# Side-chain recognition between a nanobody and an MmcQ/YjbR family protein

A protein surface that mixes charged groups, exposed backbone and small nonpolar patches poses an awkward chemical problem. A binder must cover the nonpolar parts while supplying partners for the polar groups it takes out of water. Such a site, built from helices, strands and loops, lies on the target studied here, an MmcQ/YjbR family DNA-binding protein from Chryseobacterium sp.

Target sequence: MYEFIQKCCLAGKGVEEDYKREWDAVRYLIGGKMFALVGNYKDGRAILSLKHSPEYGIEIKERYPDIIPGYYLNKTHWSSIFIDGNVPESVVKEMISQSYDLVLKSLSKTVQREIMGV

Starting nanobody (VHH): QVQLVESGGRLVQTGGSLRLSCAASGDTDSISWNGWFRQAPGKEREFVAAISVGNGNTYYADSVAGRFTISRDNAKNTVALQMNSLKPEDTAIYYCAAKRPLRYGSGWQYWGQGTQVTVSS

This is the structural model for those sequences.
């Protein structure tokens, strides 16, 4: 699962990977803004934290017990997925893509054009 | 490989205190997190406390918060669990655990043999 998540995150154009050794966490950023975080839950289980719309967040957490409100992040717009849980890879990929798109669209138009090479 | 050896488990009275110790040996530079888990008879093993090696942040299960303190001696590669205000429900086998950086896996990879803590009424 970790290699799949890394592949999906790095597939986006302009993505930077940043390892924070002190927290044992990996950030994935576009234009200096984080769209994905691989970190540790308080009991040491690995989590993938992603941004979403408030409505999507409510629905996805109702469907998948292994998705919880964002750990040490805004609970309305971020959720955390237990990487070794039962969330299908297709759902994880979809959520990564949504998070990337939301963060990309939050950047200035100038920065968006720089990232997309236009 | 990492080997973990717990010590300090014993019989104590309710309200008493006890300090557990865990010595790590082997490839200890690869450890990113240390933790304590416990298992009471007939129950699943449960999380007690954790400490991040990189930043020293500590984490506790709600059932022990404010009573237990995890600490790490980086020079000696030892981890301790100070247990205060002990209750009969704290009776369990206590396990030391260690985890490598996330890129090597998401679970706790190394476990000690356990040490018995018994809290009498």
């Amino acid at each position: 699962m970790y290699e799949f998540i890394q592949k999906c995150c790095l597939a986006g154009k302009g993505v930077e990977e940043d390892y924070k050794r002190e927290w044992d966490a990996v950030r994935y950023l576009i234009g200096g803004k984080m769209f994905a975080l691989v970190g540790n839950y308080k009991d040491g289980r690995a989590i993938l934290s992603l941004k979403h719309s408030p409505e999507y967040g409510i629905e996805i957490k109702e469907r998948y017990p292994d998705i919880i409100p964002g750990y040490y992040l805004n609970k309305t717009h971020w959720s955390s997925i237990f990487i070794d849980g039962n969330v299908p890879e297709s759902v994880v990929k979809e959520m990564i893509s949504q998070s990337y798109d939301l963060v990309l669209k939050s950047l200035s138009k100038t920065v968006q054009r720089e990232i997309m090479g236009v | 490989q990492v080997q973990l050896v717990e010590s300090g488990g014993r019989l104590v009275q309710t309200g008493g205190s006890l300090r557990l110790s865990c010595a790590a040996s082997g490839d200890t530079d690869s450890i990113s997190w240390n933790g304590w888990f416990r298992q009471a008879p007939g129950k699943e093993r449960e999380f007690v406390a954790a400490i991040s090696v990189g930043n020293g942040n500590t984490y506790y299960a709600d059932s022990v918060a404010g009573r237990f303190t995890i600490s790490r001696d980086n020079a000696k590669n030892t981890v301790a669990l100070q247990m205060n205000s002990l209750k009969p429900e704290d009776t369990a086998i206590y396990y030391c655990a260690a985890k490598r950086p996330l890129r090597y896996g998401s679970g706790w990879q190394y476990w000690g043999q356990g040490t018995q803590v018994t809290v009498s009424s």

All structures and binding effects described here are model predictions, not experimental findings. Numbering runs sequentially along each chain and follows no antibody scheme. Each candidate is made from the running best, initially the starting nanobody, and compared with it.

## Y59R

Replacing the binder's Tyr59, in CDR2, with arginine makes computed binding go down. The tyrosine rests against the target's Lys42, whereas the candidate cannot be placed reliably. Exchanging an aromatic ring for a positive charge beside a lysine is a plausible cause.

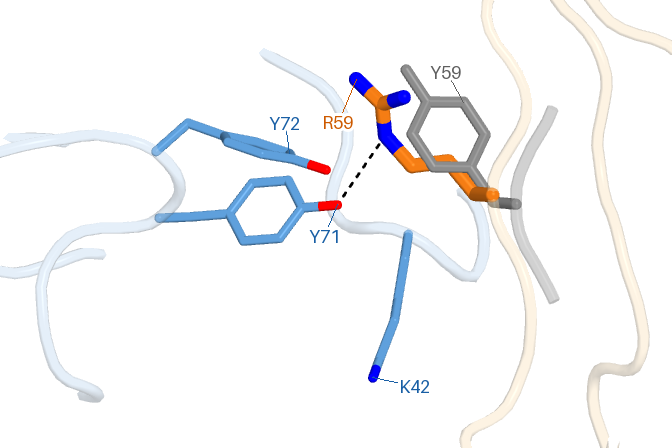
Y59R near the target's Lys42, Tyr71 and Tyr72, with the old side chain gray, the new one orange and target residues blue. Throughout, dashed lines are the polar contacts of just the one model drawn; the description keeps to bonds found in a majority of the models.

## N55A

The N55A candidate ranks worse. Asn55, in CDR2, hydrogen-bonds to the backbone of the target's Glu22 through both main chain and side chain, and touches Glu22 and Trp23. Alanine's binding geometry is uncertain, but it has no side-chain amide to offer.

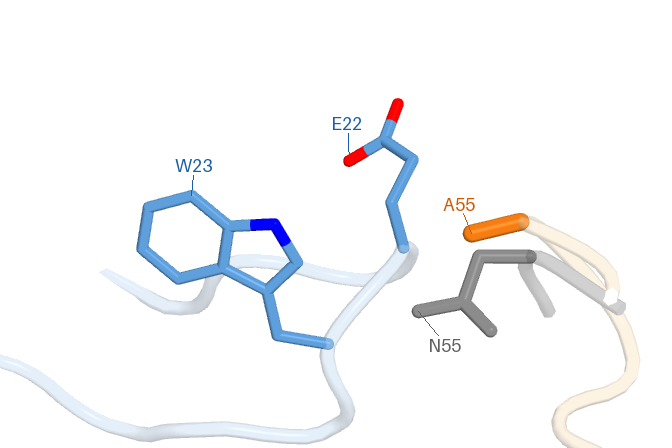
N55A with the target's Glu22 and Trp23.

## K99E

With K99E in CDR3, predicted affinity decreases sharply. Lys99 hydrogen-bonds to the target's Asn40 and to the backbone of Gly44, against which it also lies. No dependable complex emerges for glutamate, which cannot donate these bonds and would bring negative charge to an already acidic site.

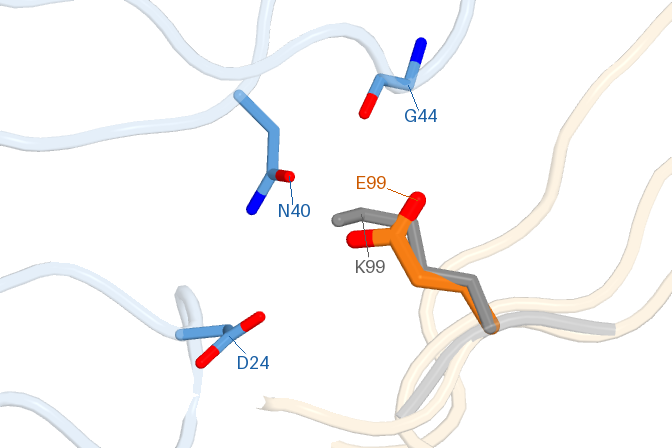
K99E overlaid on the earlier design's pose, with the target's Asp24, Asn40 and Gly44.

## Y59L

Leucine at binder position 59 is predicted to be deleterious, and its placement is unresolved. Since an uncharged replacement also loses ground, repulsion cannot be the whole explanation at this position. Tyrosine's broad, flat ring probably suits the target's Lys42 better than either aliphatic alternative.

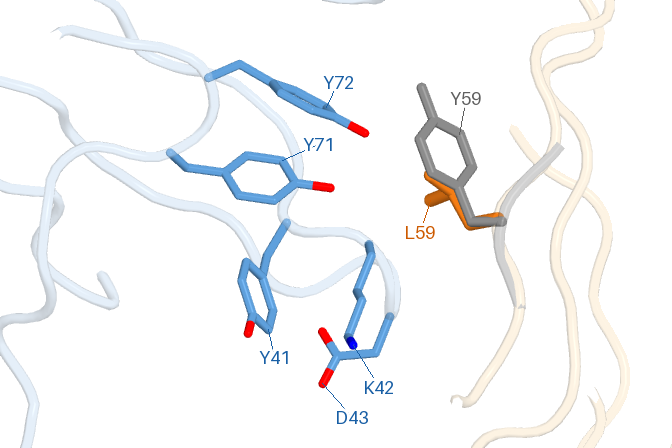
Y59L overlaid on the earlier design's pose, with the target's Tyr41, Lys42, Asp43, Tyr71 and Tyr72.

## L102F

The modelled interaction gets weaker with L102F. Leu102, in CDR3, sits among the target's Asp24, Val38, Gly39, Asn40 and Ala46, and its backbone hydrogen-bonds to Asp24. The candidate has no trustworthy docked structure, though a rigid ring may simply be too large for this space.

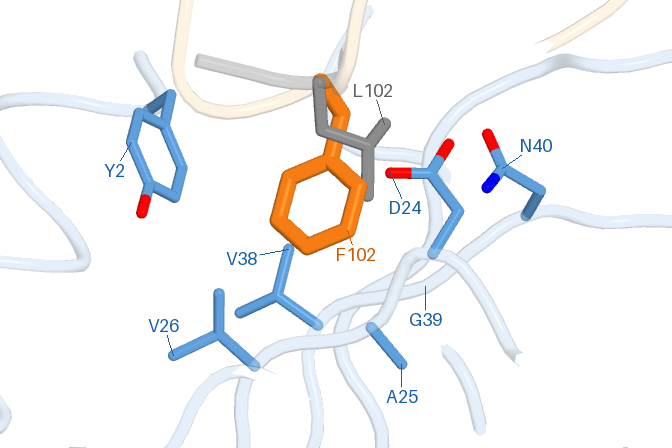
L102F with the target's Tyr2, Asp24, Ala25, Val26, Val38, Gly39 and Asn40.

## N55Q

Computed binding goes down when the binder's Asn55 becomes glutamine. The amide survives, but an extra methylene moves it outward. Although the resulting arrangement is uncertain, the outcome suggests that bonding to the backbone of the target's Glu22 depends on reach as well as functional group.

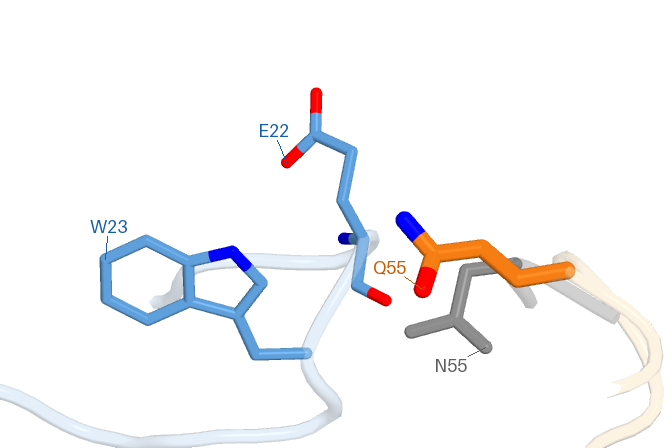
N55Q beside the target's Glu22 and Trp23.

## K99N

The K99N replacement ranks far worse and leaves the binding mode undefined. Asparagine can donate hydrogen bonds, but it is short and neutral. Taken with glutamate, it suggests that lysine's length, its positive charge or both are needed to engage the target's Asn40 and Gly44.

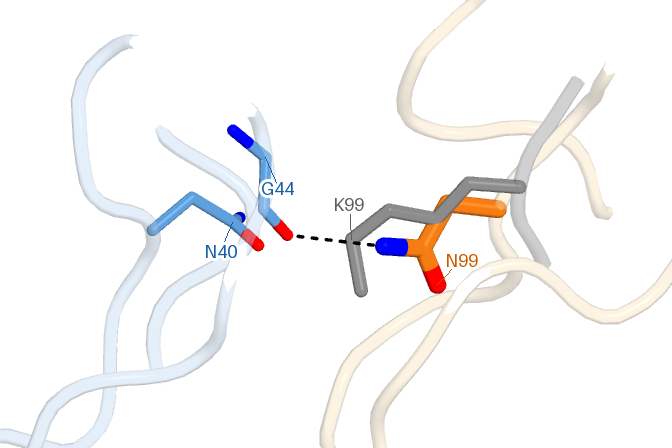
K99N with the target's Asn40 and Gly44.

## N55M

Predicted affinity decreases with methionine at binder position 55. A flexible nonpolar chain could in principle lie against the target's Trp23, but no convincing pose is found. Methionine also cannot reproduce asparagine's side-chain hydrogen bond to the target's Glu22 backbone.

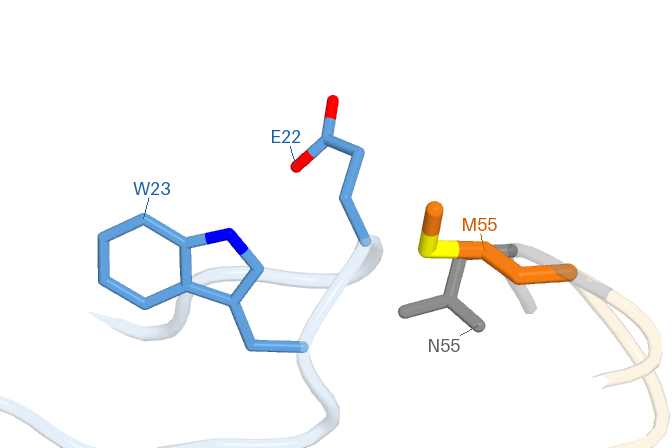
N55M near the target's Glu22 and Trp23.

## W33H

W33H, in CDR1, is predicted to be neutral and is not carried forward. Tryptophan contacts the target's Asn40, while the smaller histidine meets Asp24. Elsewhere, the binder's Asn55 loses its packing with the target's Glu22, and the binder's Ser106 its hydrogen bond to the target's Asp84. The new contact may offset these losses.

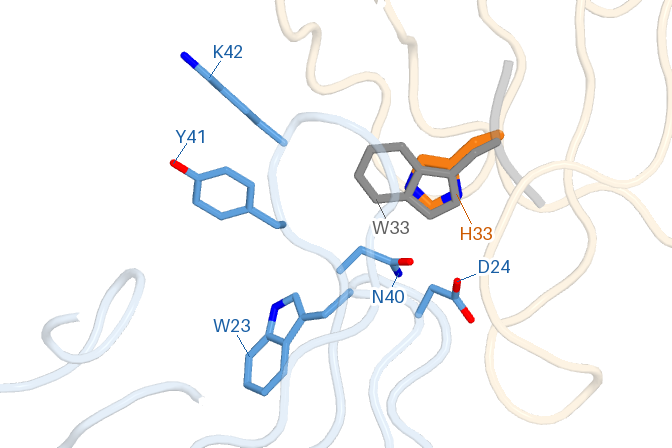
W33H with the target's Trp23, Asp24, Asn40, Tyr41 and Lys42.

## N55F

Phenylalanine in place of the binder's Asn55 weakens the modelled interaction. Its position on the target remains in doubt. As with methionine, added nonpolar surface apparently fails to make up for the small amide that bonds to the target's Glu22.

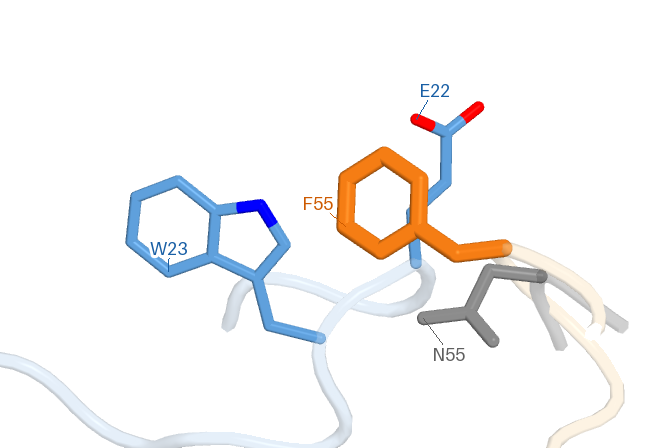
N55F alongside the target's Glu22 and Trp23.

## R103L

With R103L in CDR3, computed binding goes up, and this candidate becomes the running best. Arginine only grazes the target's Tyr2, whereas leucine settles against Tyr19 and Val26. The binder's Trp33 also gains contact with the target's Gly44, although the hydrogen bond from the binder's Ser106 to the target's Asp84 disappears. The likely benefit is that a poorly engaged charge gives way to a side chain that covers a hydrophobic patch.

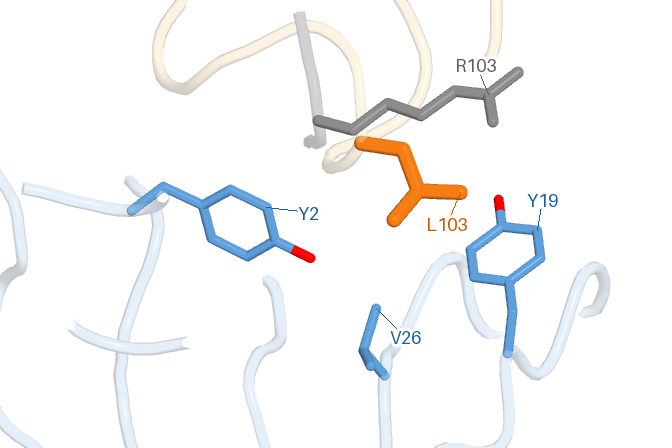
R103L with the target's Tyr2, Tyr19 and Val26.

## S52T

The S52T candidate ranks about the same, so serine stays. Ser52, in CDR2, only brushes the target's Glu22, and threonine makes no persistent contact. The binder's Asn55 and Leu102 lose packing with the target's Glu22 and Ala46, respectively, at little apparent cost. Position 52 seems peripheral.

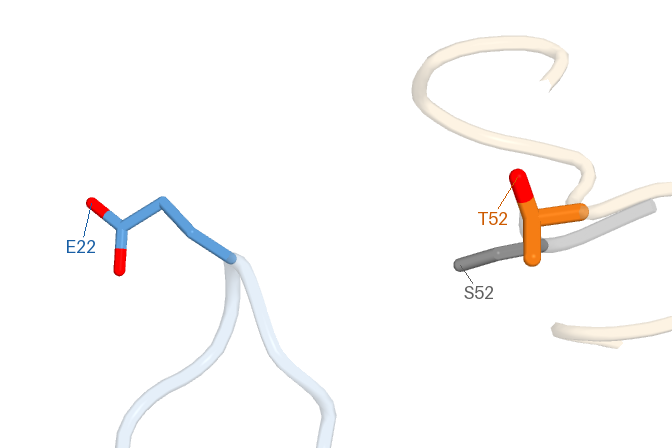
S52T near the target's Glu22.

## L102F with Leu103 present

On the new running best, L102F is predicted to be strongly deleterious. Leucine's snug position between the target's Asp24, Val38, Gly39, Asn40 and Ala46 again gives way to an unreliable pose. A loss in both backgrounds strengthens the inference that the ring fits poorly here.

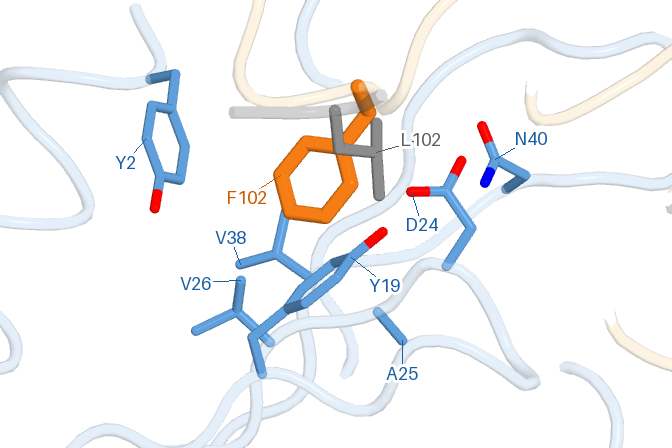
L102F with the target's Tyr2, Tyr19, Asp24, Ala25, Val26, Val38 and Asn40.

## P101M

Predicted affinity is essentially unchanged by P101M, which is not kept. Pro101, in CDR3, skims the target's Tyr19 and Asp24. Methionine makes fuller contact with Tyr19, and the binder's Ser32 gains packing with the target's Asp24. However, the target's Lys42 loses its contact with the binder's Phe47 and its salt bridge to the binder's Asp62, while the binder's Leu102 leaves the target's Ala46. Local gains and distant losses appear to cancel.

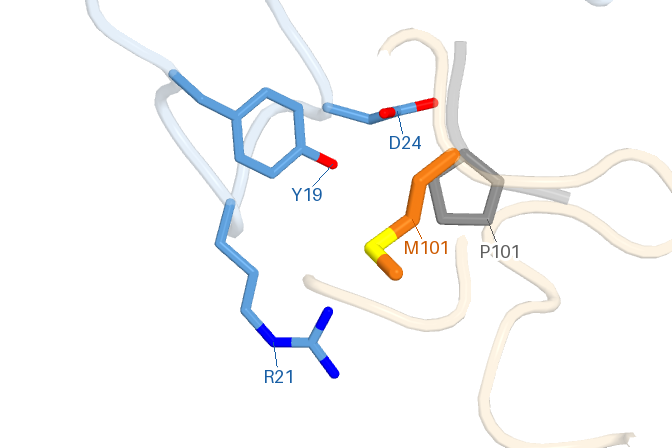
P101M with the target's Tyr19, Arg21 and Asp24.

## R100Y

Computed binding holds steady with R100Y in CDR3, and arginine is retained. Both side chains make only marginal contact with the target's Asp24. This probably explains why so large a chemical change matters so little.

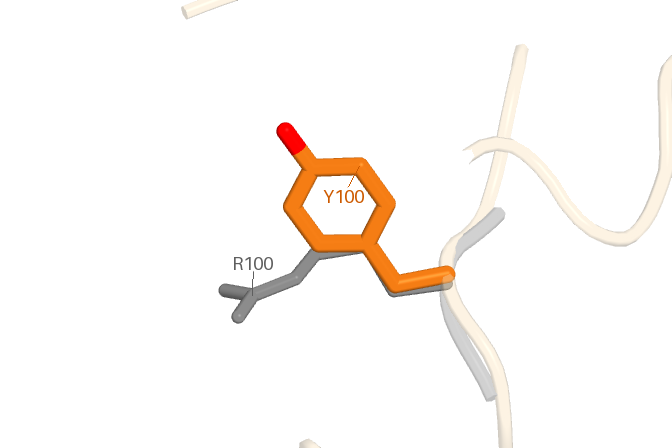
R100Y, with no target residue close enough to be drawn.

## N55D

The N55D candidate ranks worse. In the running best, Asn55 lies against the target's Glu22 and hydrogen-bonds to its backbone, but aspartate scarcely reaches that residue. The binder's Trp33 also loses contact with the target's Gly44. Aspartate has nearly the shape of asparagine, so the probable faults are its missing donor group and its negative charge beside a glutamate.

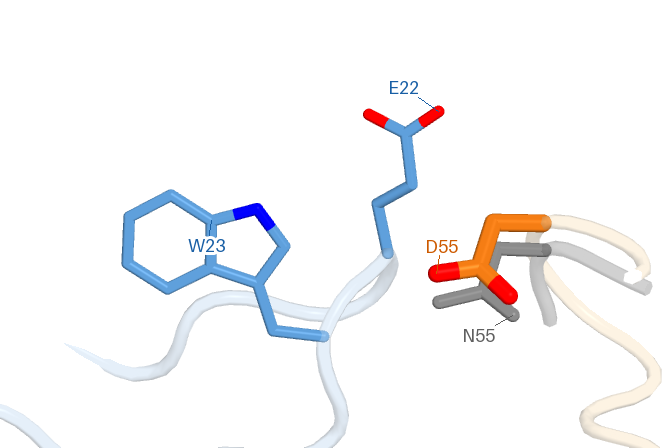
N55D with the target's Glu22 and Trp23.

## L102I

The modelled interaction gets stronger with L102I, which joins R103L in the running best. Isoleucine keeps the backbone hydrogen bond to the target's Asp24 and the packing with Asp24 and Ala46, while exchanging Val38, Gly39 and Asn40 for Ala25. The binder's Trp33 leaves the target's Gly44 and hydrogen-bonds to Asp24, and the binder's Ser106 bonds to the backbone of the target's Ala46. Moving the branch point without adding volume may let neighbouring polar groups align better.

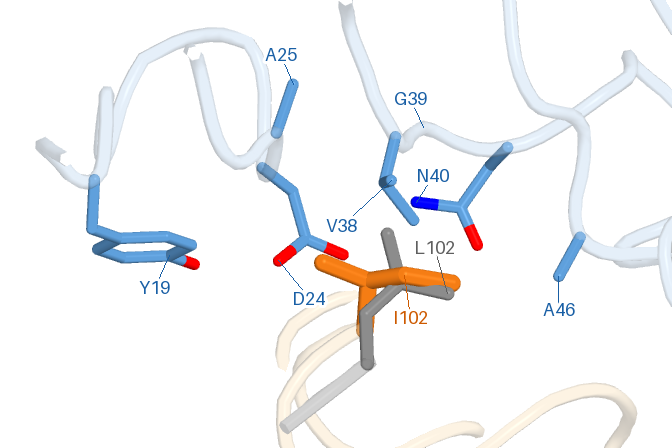
L102I with the target's Tyr19, Asp24, Ala25, Val38, Gly39, Asn40 and Ala46.

## W108Y

Predicted affinity increases with W108Y in CDR3, and the replacement is kept. Tryptophan lies against the target's Asp43 and Gly44 and hydrogen-bonds to the Asp43 backbone. Tyrosine retains only the Gly44 contact, so these contacts alone do not explain the gain.

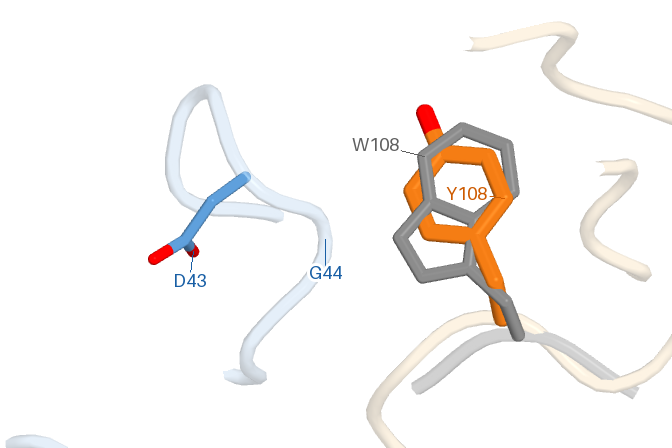
W108Y with the target's Asp43 and Gly44.

## What the target asks of a binder

The best design overall carries L102I+R103L+W108Y. It ranks far better than the starting nanobody, and its interface is predicted with confidence.

Final sequence: QVQLVESGGRLVQTGGSLRLSCAASGDTDSISWNGWFRQAPGKEREFVAAISVGNGNTYYADSVAGRFTISRDNAKNTVALQMNSLKPEDTAIYYCAAKRPILYGSGYQYWGQGTQVTVSS

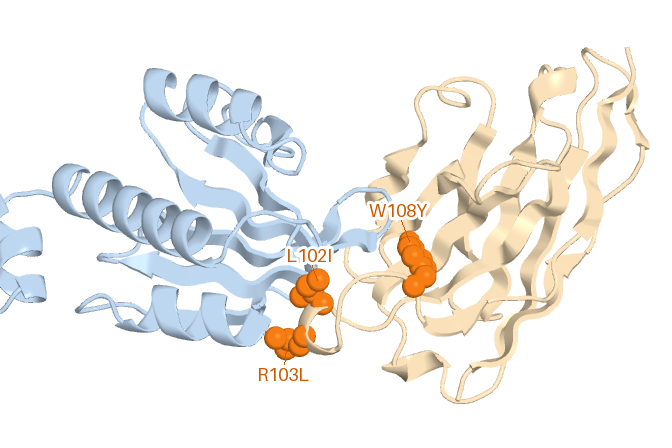
The final complex, with the target pale blue, the binder pale orange and side chains that differ from the start as orange spheres.

The predictions favor compact aliphatic side chains at the centre of CDR3. The binder's Ile102 bonds through its backbone to the target's Asp24 and, in the final complex, touches Asp24, Gly39, Asn40 and Ala46. Beside it, the binder's Leu103 covers the target's Tyr19 and Val26.

Around this core, the predictions favor well-placed hydrogen-bond donors: a long, cationic lysine at binder position 99 for the target's Asn40, and a short, neutral asparagine at 55 for the target's Glu22 backbone. The binder's Trp33 bonds to the target's Asp24, and the binder's Ser106 to the target's Ala46 and Asp84.

Aromatic rings suit the target's loops. The binder's Tyr59 meets the target's Lys42 and Tyr72, and the framework helps enclose that lysine through Phe47, the Tyr60 backbone and an Asp62 salt bridge. At binder position 108, tyrosine is preferred to tryptophan against the target's Gly44, which also makes a backbone hydrogen bond with the binder's Gly107.

On the binder, the predictions argue against phenylalanine at 102, glutamate or asparagine at 99, arginine or leucine at 59, and every alternative tried at 55. Positions 33, 52, 100 and 101 each tolerate the replacement examined, without a computed gain.